The target is the excreted virulence factor EspC (Type VII ESX diderm) from Actinoplanes, and the sequence shown may be one domain of it.

Target sequence: MPDRGAELGVDLYWLSTVANDDLPSVANVFTDASTNLSSAGASVDALMRRPSAFGGGTSPIFEGWHGLHATTLRFLNDTVDSLEDTSRALNLAIDHYTDTDTEAKRAFDEKTAQLGAATPAPVK

Starting binder, a 65-residue minibinder: SKEFKEALKEEIEIFRKVKDTMKELMEGMPGAGNNPAFKILKKRSKILEKLLEELEELYDEEEEE

In silico complex, binder last:
Amino acid sequence: MPDRGAELGVDLYWLSTVANDDLPSVANVFTDASTNLSSAGASVDALMRRPSAFGGGTSPIFEGWHGLHATTLRFLNDTVDSLEDTSRALNLAIDHYTDTDTEAKRAFDEKTAQLGAATPAPVK
Amino acid sequence: SKEFKEALKEEIEIFRKVKDTMKELMEGMPGAGNNPAFKILKKRSKILEKLLEELEELYDEEEEE
């Protein structure tokens, strides 16, 4: 079986940098955004919960915000999960191809030695 | 209220930063059209743009008093 293993190995190296550097970096941005959003909304949420005994006490705009705020937090968290799942899937594929294609593994290891190993993905 | 308007502004700024970061990563990603990671990021970017539009509309309503 010839033949394209060296090109595959180089492509797998660049994919490993996406899986282990870029995707975790984006996931961290989303995690920070989720934390900041939760913090920014906490006092507003407490205000919205207090006056239910007065017949519902908040404006329709605050109620609209609360729904959108909750949807946004879920979107951010779901996006982190998807990015981390994608990183994990890419690393499994990289391991598969480097385990089964000797030329790909050699080229991958050569790039790693030349350019450095990518940062490992965060633990879940 | 003033607190609500500030919370909307903070959310909008967070969303814009995330959108810009996602765009930069997608532009630098090898094999962008055929990469499953790119497909996930592209789908999530569309959802983020819709949420950002909704937040901007709510912000504009608050400015109109």
């Amino acid at each position: 079986m010839p033949d394209r293993g060296a090109e595959l190995g180089v492509d797998l190296y660049w994919l490993s940098t996406v899986a282990n550097d870029d995707l975790p970096s984006v996931a961290n941005v989303f995690t920070d955004a989720s934390t900041n959003l939760s913090s920014a909304g906490a006092s507003v949420d407490a205000l919205m919960r207090r006056p239910s005994a007065f017949g519902g006490g908040t404006s329709p705009i605050f109620e609209g915000w609360h729904g959108l705020h909750a949807t946004t937090l879920r979107f951010l968290n779901d996006t982190v999960d998807s990015l981390e799942d994608t990183s994990r899937a890419l690393n499994l594929a990289i391991d598969h191809y480097t385990d089964t294609d000797t030329e790909a593994k050699r080229a991958f290891d050569e790039k790693t030695a030349q350019l450095g190993a990518a940062t490992p993905a965060p633990v879940k | 209220s003033k607190e609500f308007k500030e919370a909307l502004k903070e959310e909008i700024e967070i969303f814009r930063k995330v959108k810009d970061t996602m765009k930069e990563l997608m532009e630098g990603m090898p094999g962008a059209g055929n990469n499953p990671a790119f497909k996930i990021l592209k789908k999530r970017s569309k959802i983020l743009e819709k949420l950002l539009e909704e937040l901007e509309e709510l912000y504009d309503e608050e400015e109109e008093e």

Every structure and every outcome below is computed, not measured: each effect was judged by comparing how favorably a structure prediction model rated the interfaces.

## S to F at position 1 and L to W at position 48

The starting design served as the first current lead. This mutant carried two substitutions. S1, in the loop at the start of the binder, had no steady contact with the target. L48, in the binder's second helix, packed against the target's F75.

The binding of this double mutant was predicted to be far weaker than that of the current lead, so the starting design stayed in place. The model did not settle on a trustworthy placement for either new side chain, so no new contacts can be described. Tryptophan is much larger than leucine and may have been too bulky beside F75, but the two substitutions were made together and neither can be blamed alone.

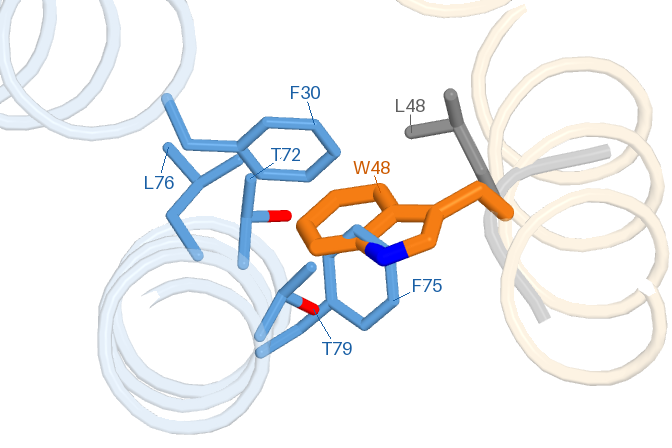
L to W at position 48, laid onto the earlier design's pose, near the target's F30, T72, F75, L76 and T79, with the old side chain in gray, the new one in orange and the target's residues in blue. In every panel, a dashed line is a polar contact in that particular model; the description keeps to bonds found in a majority of the models.

## K to D at position 23 and L to F at position 55

K23, in the binder's first helix, made no steady contact with the target. L55, in the second helix, packed on the target's L68.

With both substitutions in place, binding was predicted to improve over the current lead, and this mutant became the new lead, carrying D23 and F55 forward. D23 still touched nothing steadily, while F55 kept its contact with the target's L68. Elsewhere, the binder's L25 gained the target's S25, P30 gained W14, and L41 gained L23. Phenylalanine offers a larger hydrophobic surface than leucine, which may suit L68, but the pair was never separated, so the gain belongs to both together.

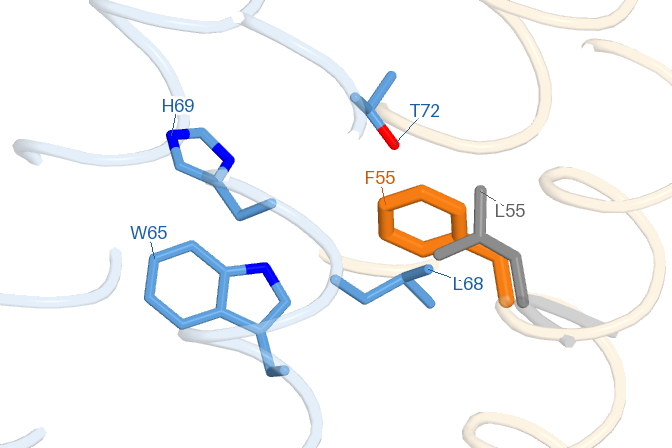
L to F at position 55, near the target's W65, L68, H69 and T72.

## E to Q at position 11

E11 sat in the middle of the binder's first helix. It packed on the target's L37 and hydrogen-bonded to the target's W65 and H69, making it one of the few polar anchors in a largely hydrophobic interface.

Predicted affinity: sharply down against the current lead, which therefore kept E11. The model gave no dependable position for Q11, so its contacts cannot be read. Glutamine is nearly the same size as glutamate but carries no charge, so the loss of the negative charge is the likeliest cause.

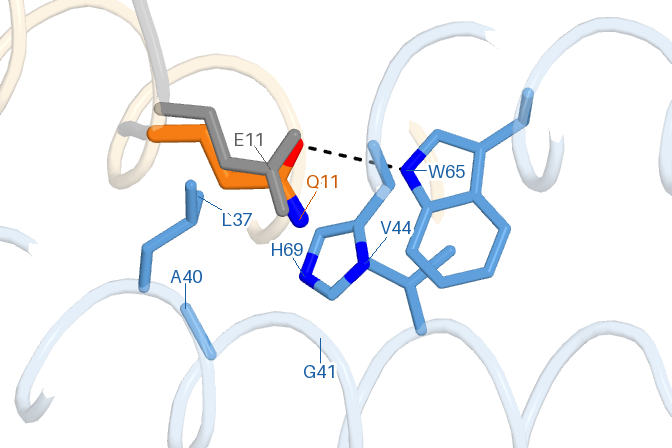
E to Q at position 11, near the target's L37, A40, G41, V44, W65 and H69.

## E to A at position 62

E62 lay near the end of the binder's second helix, where it made only marginal contact with the target's I61.

Following this substitution, the binder was predicted to bind the target more tightly than the current lead, and A62 was carried forward in the new lead. A62 packed properly on I61, and the binder's E11 added a packing contact with the target's W65. The probable reason is polarity: a charged side chain gains little beside an isoleucine, whereas a small hydrophobic one can rest against it.

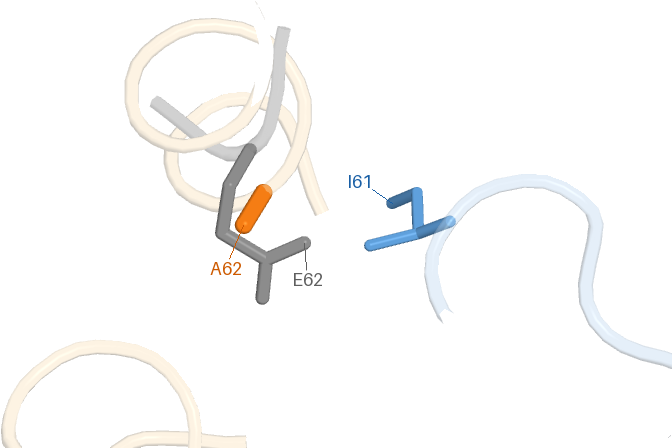
E to A at position 62, near the target's I61.

## T to A at position 21

T21, in the binder's first helix, packed on the target's V29.

The binding of this mutant was predicted to be weaker than that of the current lead, and T21 was kept. A21 still reached V29, and the binder's E61 picked up a contact with the target's I61. Against that, three contacts disappeared: E11 with the target's W65, M29 with V18, and P30 with W14. Alanine is smaller than threonine and probably covered V29 less well, though the contacts do not show why more distant residues were affected.

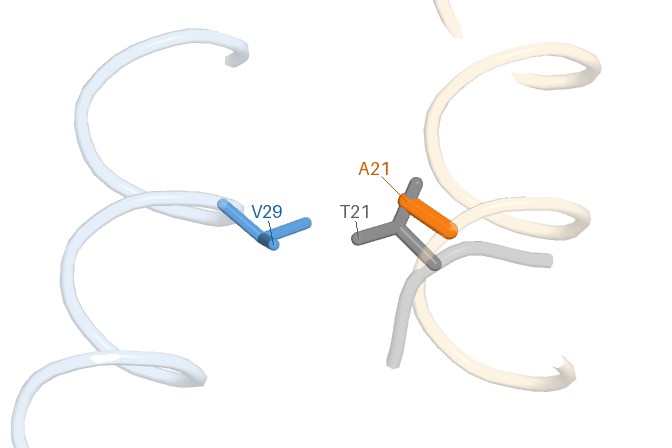
T to A at position 21, near the target's V29.

## F to L at position 4

F4 stood near the start of the binder's first helix, with its ring against the target's V44, M48, I61 and W65.

With leucine here, binding was predicted to improve over the current lead, and L4 joined the new lead. L4 packed on the target's I61, F62 and W65, giving up V44 and M48. Nearby, the binder's L8 gained a contact with W65, and E10 gained one with A40. A plausible reading is that the smaller side chain remained hydrophobic enough for this patch while leaving its neighbors more room.

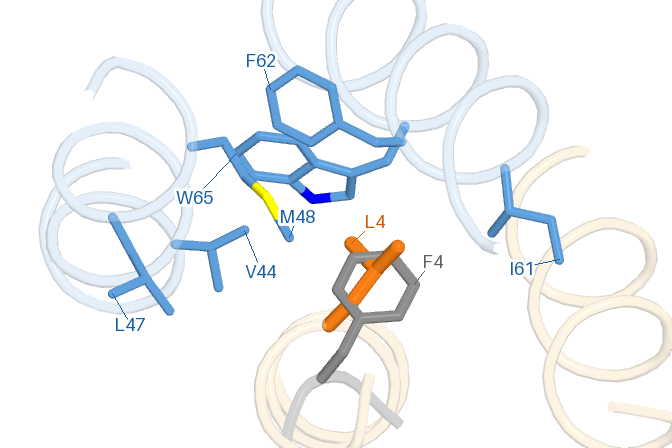
F to L at position 4, near the target's V44, L47, M48, I61, F62 and W65.

## E to Q at position 11, on the updated lead

The same substitution was tried again, now with F55, A62 and L4 all in place. E11 still packed on the target's L37 and hydrogen-bonded to W65 and H69.

Predicted affinity: once more far down against the current lead, so E11 remained. This time the contacts could be read. Q11 packed on the target's L37, A40 and W65 and kept a hydrogen bond to W65, but its bond to H69 was gone, as was the contact between the binder's E10 and the target's A40. Extra packing did not compensate. Histidine can carry a positive charge, so a negatively charged partner probably suits H69 better than a neutral one.

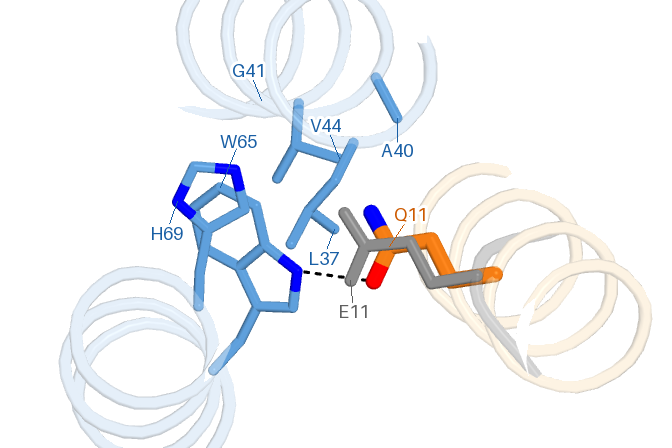
E to Q at position 11 in the updated lead, near the target's L37, A40, G41, V44, W65 and H69.

## E to Q at position 11 and I to D at position 40

Here the change at E11, with its contacts to the target's L37, W65 and H69, was combined with one in the second helix, where I40 packed on the target's T86.

Following these two substitutions, the binder was predicted to bind the target much less tightly than the current lead, which was left unchanged. Q11 packed on L37 and A40 and bonded to W65, again without H69. D40 traded its packing on T86 for a hydrogen bond to the target's S82. Among the neighbors, L4 lost W65 but gained M48, F15 lost the target's L37, E10 lost A40, T21 gained V26, and L25 gained L23. Since E to Q at position 11 had already been damaging alone, it probably accounts for much of the loss. What D40 added or cost cannot be told.

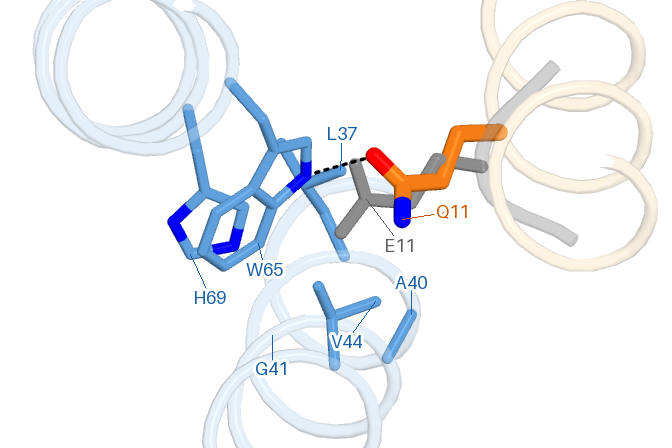
E to Q at position 11, from the mutant that also carried D40, near the target's L37, A40, G41, V44, W65 and H69.

## I to N at position 47 and E to Q at position 61

I47, in the binder's second helix, packed on the target's F75. E61, near that helix's end, only grazed the target's I61.

The binding of this double mutant was predicted to be far weaker than that of the current lead, and neither substitution was kept. N47 still touched F75, and Q61 now packed on I61, but three contacts elsewhere were lost: E10 with the target's A40, L25 with S25, and M29 with V18. Asparagine is polar and a poor match for an aromatic ring that had been covered by isoleucine. That makes N47 the natural suspect, though this mutant alone cannot prove it.

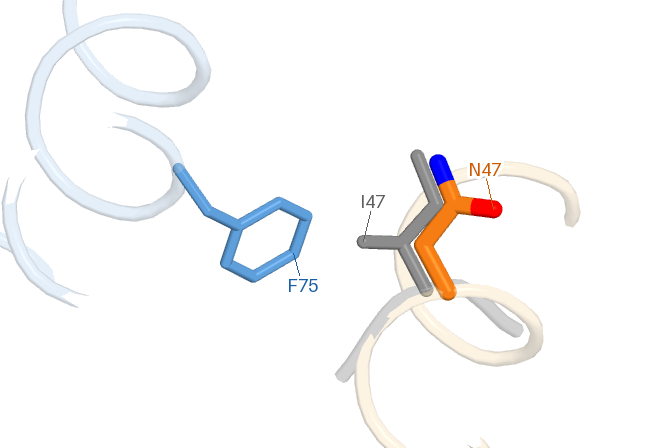
I to N at position 47, near the target's F75.

## A to L at position 37

The binder's A37 sat near the start of the second helix and packed on the target's L23.

With the larger side chain, binding was predicted to deteriorate badly versus the current lead, so alanine stayed. The new leucine packed on the target's D22 as well as L23, yet contacts vanished elsewhere: the binder's L4 lost F62, F15 lost the target's own L37, and L25 lost S25. The added bulk probably crowded a place where the helix lies close to the target, so the extra contact came at too high a price.

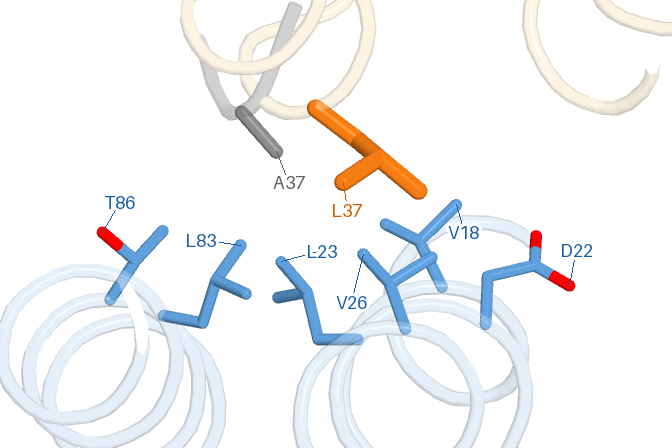
A to L at position 37, near the target's V18, D22, L23, V26, L83 and T86.

## L to I at position 58

L58, toward the end of the binder's second helix, packed on the target's I61, G64 and W65.

Predicted affinity: level with the current lead. With no gain to justify a change, L58 was retained. I58 packed on W65 and L68 instead, letting go of I61 and G64. The first helix adjusted too: L4 exchanged I61, F62 and W65 for M48, while A7 and L8 each gained V44. Leucine and isoleucine are equally hydrophobic and alike in size, which may be why so much rearrangement came out even.

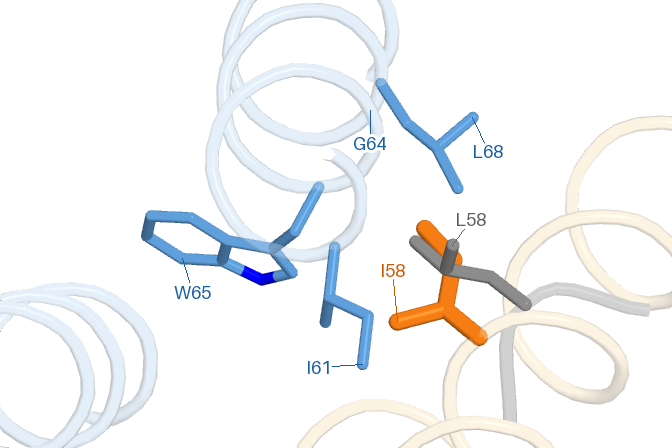
L to I at position 58, near the target's I61, G64, W65 and L68.

## E to A at position 61

E61, next to A62 in the second helix, made only slight contact with the target's I61.

Following this substitution, the binder was predicted to bind the target about as tightly as the current lead, and E61 was left in place. A61 made the same slight contact with I61. A side chain that contributes little at the interface can probably be trimmed at little cost, even when a charge goes with it.

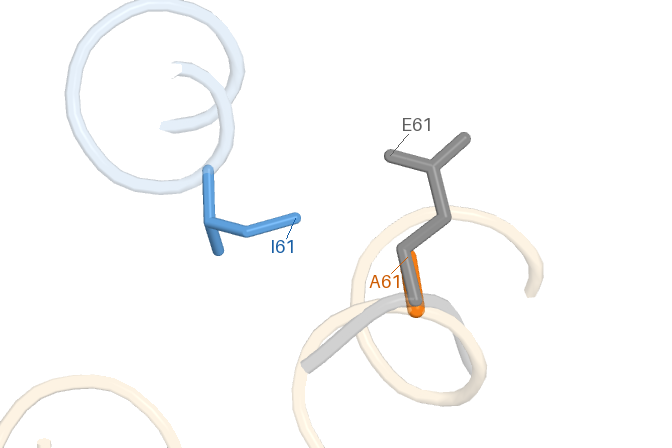
E to A at position 61, near the target's I61.

## A to M at position 7

A7, in the binder's first helix, came only loosely near the target's A40 and V44.

The binding of this mutant was predicted to be on par with that of the current lead, which kept A7. M7 packed firmly on A40 and V44 and also reached W65, while the binder's E10 lost its contact with A40. The longer hydrophobic side chain found partners, but the gain may have been offset by that loss.

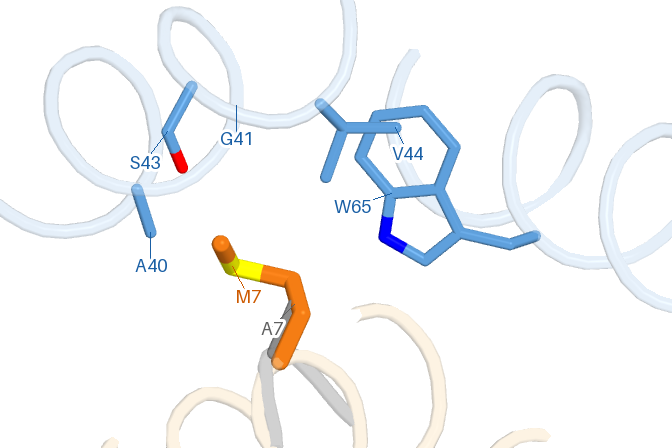
A to M at position 7, near the target's A40, G41, S43, V44 and W65.

## L to I at position 48

L48 packed on the target's F75 from the binder's second helix.

With isoleucine here, binding was predicted to deteriorate versus the current lead, and L48 was kept. I48 still packed on F75, so the direct contact does not explain the result. The visible change was at the binder's L41, which lost the target's L23 and L83. The two side chains match in size and polarity, so their difference in shape is the likelier cause.

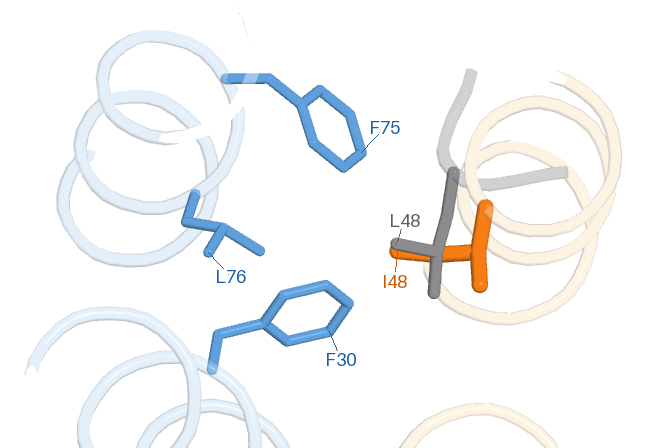
L to I at position 48, near the target's F30, F75 and L76.

## L to F at position 4 and A to M at position 7

This mutant returned phenylalanine to position 4, where L4 packed on the target's I61, F62 and W65, and added methionine at position 7, where A7 lay loosely near A40 and V44.

Predicted affinity: about level with the current lead, so L4 and A7 both stayed. F4 held the same three residues as L4, and M7 packed on A40, V44 and W65. The binder's E10 lost A40, and L58 lost G64. Both new side chains are hydrophobic, as this patch seems to require, but the result does not show whether one offset the other.

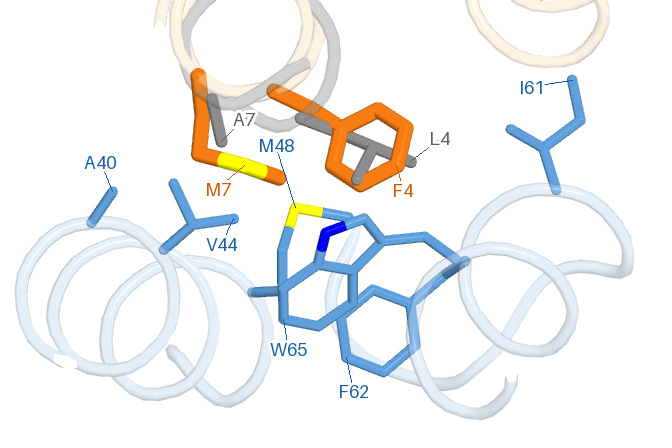
L to F at position 4 with A to M at position 7, near the target's A40, V44, M48, I61, F62 and W65.

## A to S at position 37 and L to A at position 51

The binder's A37 packed on the target's L23, and L51, midway along the second helix, packed on T72 and F75.

Following these substitutions, the binder was predicted to bind the target much less tightly than the current lead, and both original residues were kept. Neither new side chain was placed with any certainty, so the contacts give no explanation. Cutting leucine down to alanine removes hydrophobic surface that had covered F75, which is a likely contributor, but the effect of S37 cannot be separated from it.

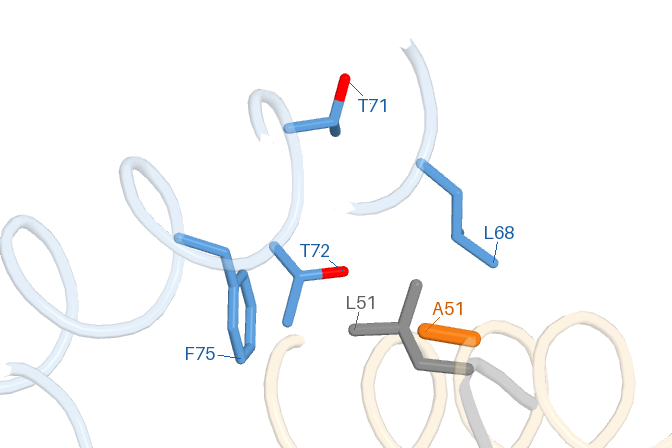
L to A at position 51, near the target's L68, T71, T72 and F75.

## E to S at position 65

E65 was the binder's last residue, in the loop after the second helix, and it packed on the target's I61.

The binding of this mutant was predicted to be on par with that of the current lead, and E65 was retained. S65 is smaller and uncharged, and only skimmed I61. A chain end is often flexible, so a contact made there may count for little.

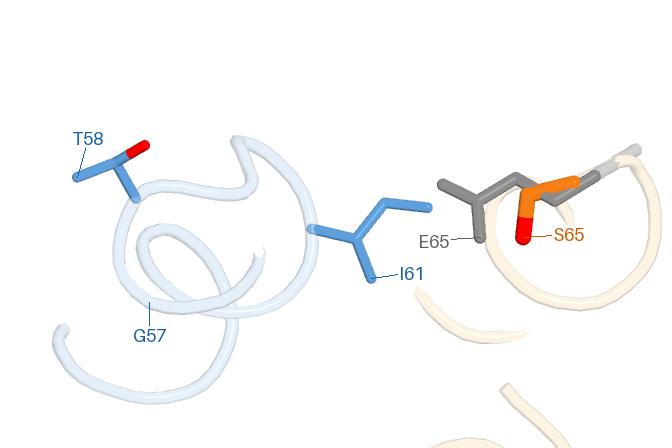
E to S at position 65, near the target's G57, T58 and I61.

## L to Y at position 4

L4 packed on the target's I61, F62 and W65.

With tyrosine here, binding was predicted to deteriorate severely versus the current lead, and L4 was kept. Y4 moved to the target's V44, M48 and I61, losing F62 and W65. The binder's L8 also lost W65, and L58 lost G64. Phenylalanine had been tolerated at this position alongside M7, so an aromatic ring is not clearly the problem. Tyrosine's polar hydroxyl, in a hydrophobic patch, is the likelier one.

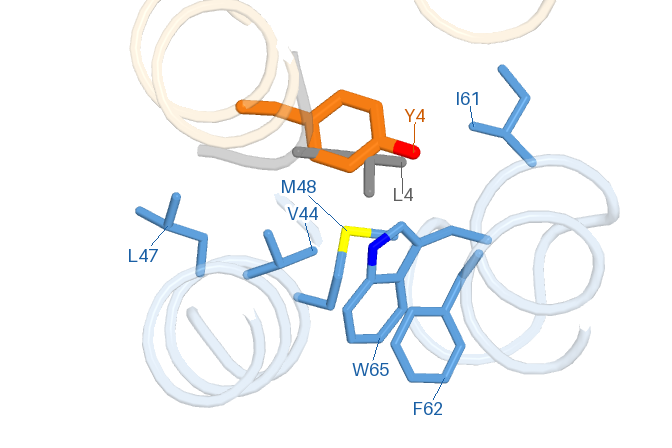
L to Y at position 4, near the target's V44, L47, M48, I61, F62 and W65.

## The final design

The best design overall was the lead that had stood since L4 was adopted. It differed from the starting binder by four substitutions, K to D at position 23, L to F at position 55, E to A at position 62 and F to L at position 4, and its predicted binding was far stronger than the starting design's.

Final binder sequence: SKELKEALKEEIEIFRKVKDTMDELMEGMPGAGNNPAFKILKKRSKILEKLLEEFEELYDEAEEE

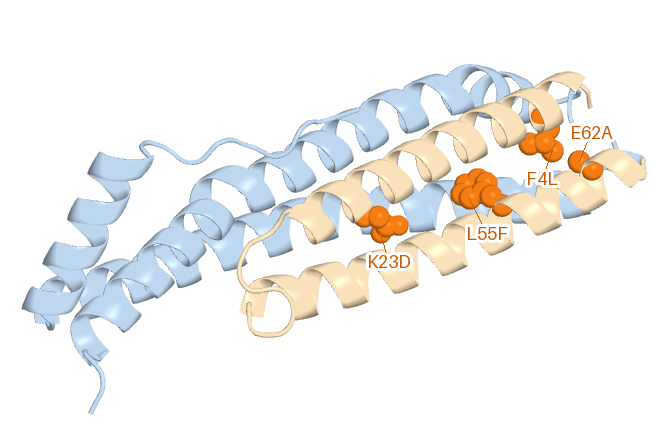
The whole final complex, with the target in pale blue, the binder in pale orange and the side chains that differ from the start as orange spheres.

## What this target wants from a binder

The predictions favor two helices that cover a largely hydrophobic groove, with a few well-placed polar contacts. On the first helix, position 4 calls for a hydrophobic side chain against the target's I61, F62 and W65. Leucine was preferred, phenylalanine with M7 came out level, and tyrosine was strongly disfavored. Position 11 calls for glutamate, bonded to W65 and H69: glutamine was far worse every time, including alone. Position 21 favors threonine over the smaller alanine against V29.

On the second helix, the target's F75 is the center of a hydrophobic cluster formed by the binder's I47, L48 and L51. Leucine is favored at position 48, since even isoleucine was worse. Polar or shortened side chains at 47 and 51 look unwise, although each was tested only alongside another substitution. Position 37 favors a small residue, because leucine was far worse; serine remains unresolved. Near the helix's end, alanine at position 62 suits I61 better than glutamate. Phenylalanine at 55 belongs to a favorable pair with D23, so its own share is unknown.

Some positions appear forgiving. Methionine at 7, isoleucine at 58, alanine at 61 and serine at 65 each left predicted binding about unchanged, which makes them reasonable places to adjust other properties.

The broader lesson is that counting contacts is not enough. Q11 and the leucine at position 37 both gained packing partners, yet both were predicted to bind far worse. The predictions favor keeping the charge opposite H69, keeping hydrophobic surface over F75, and avoiding extra bulk where the helix sits close to the target.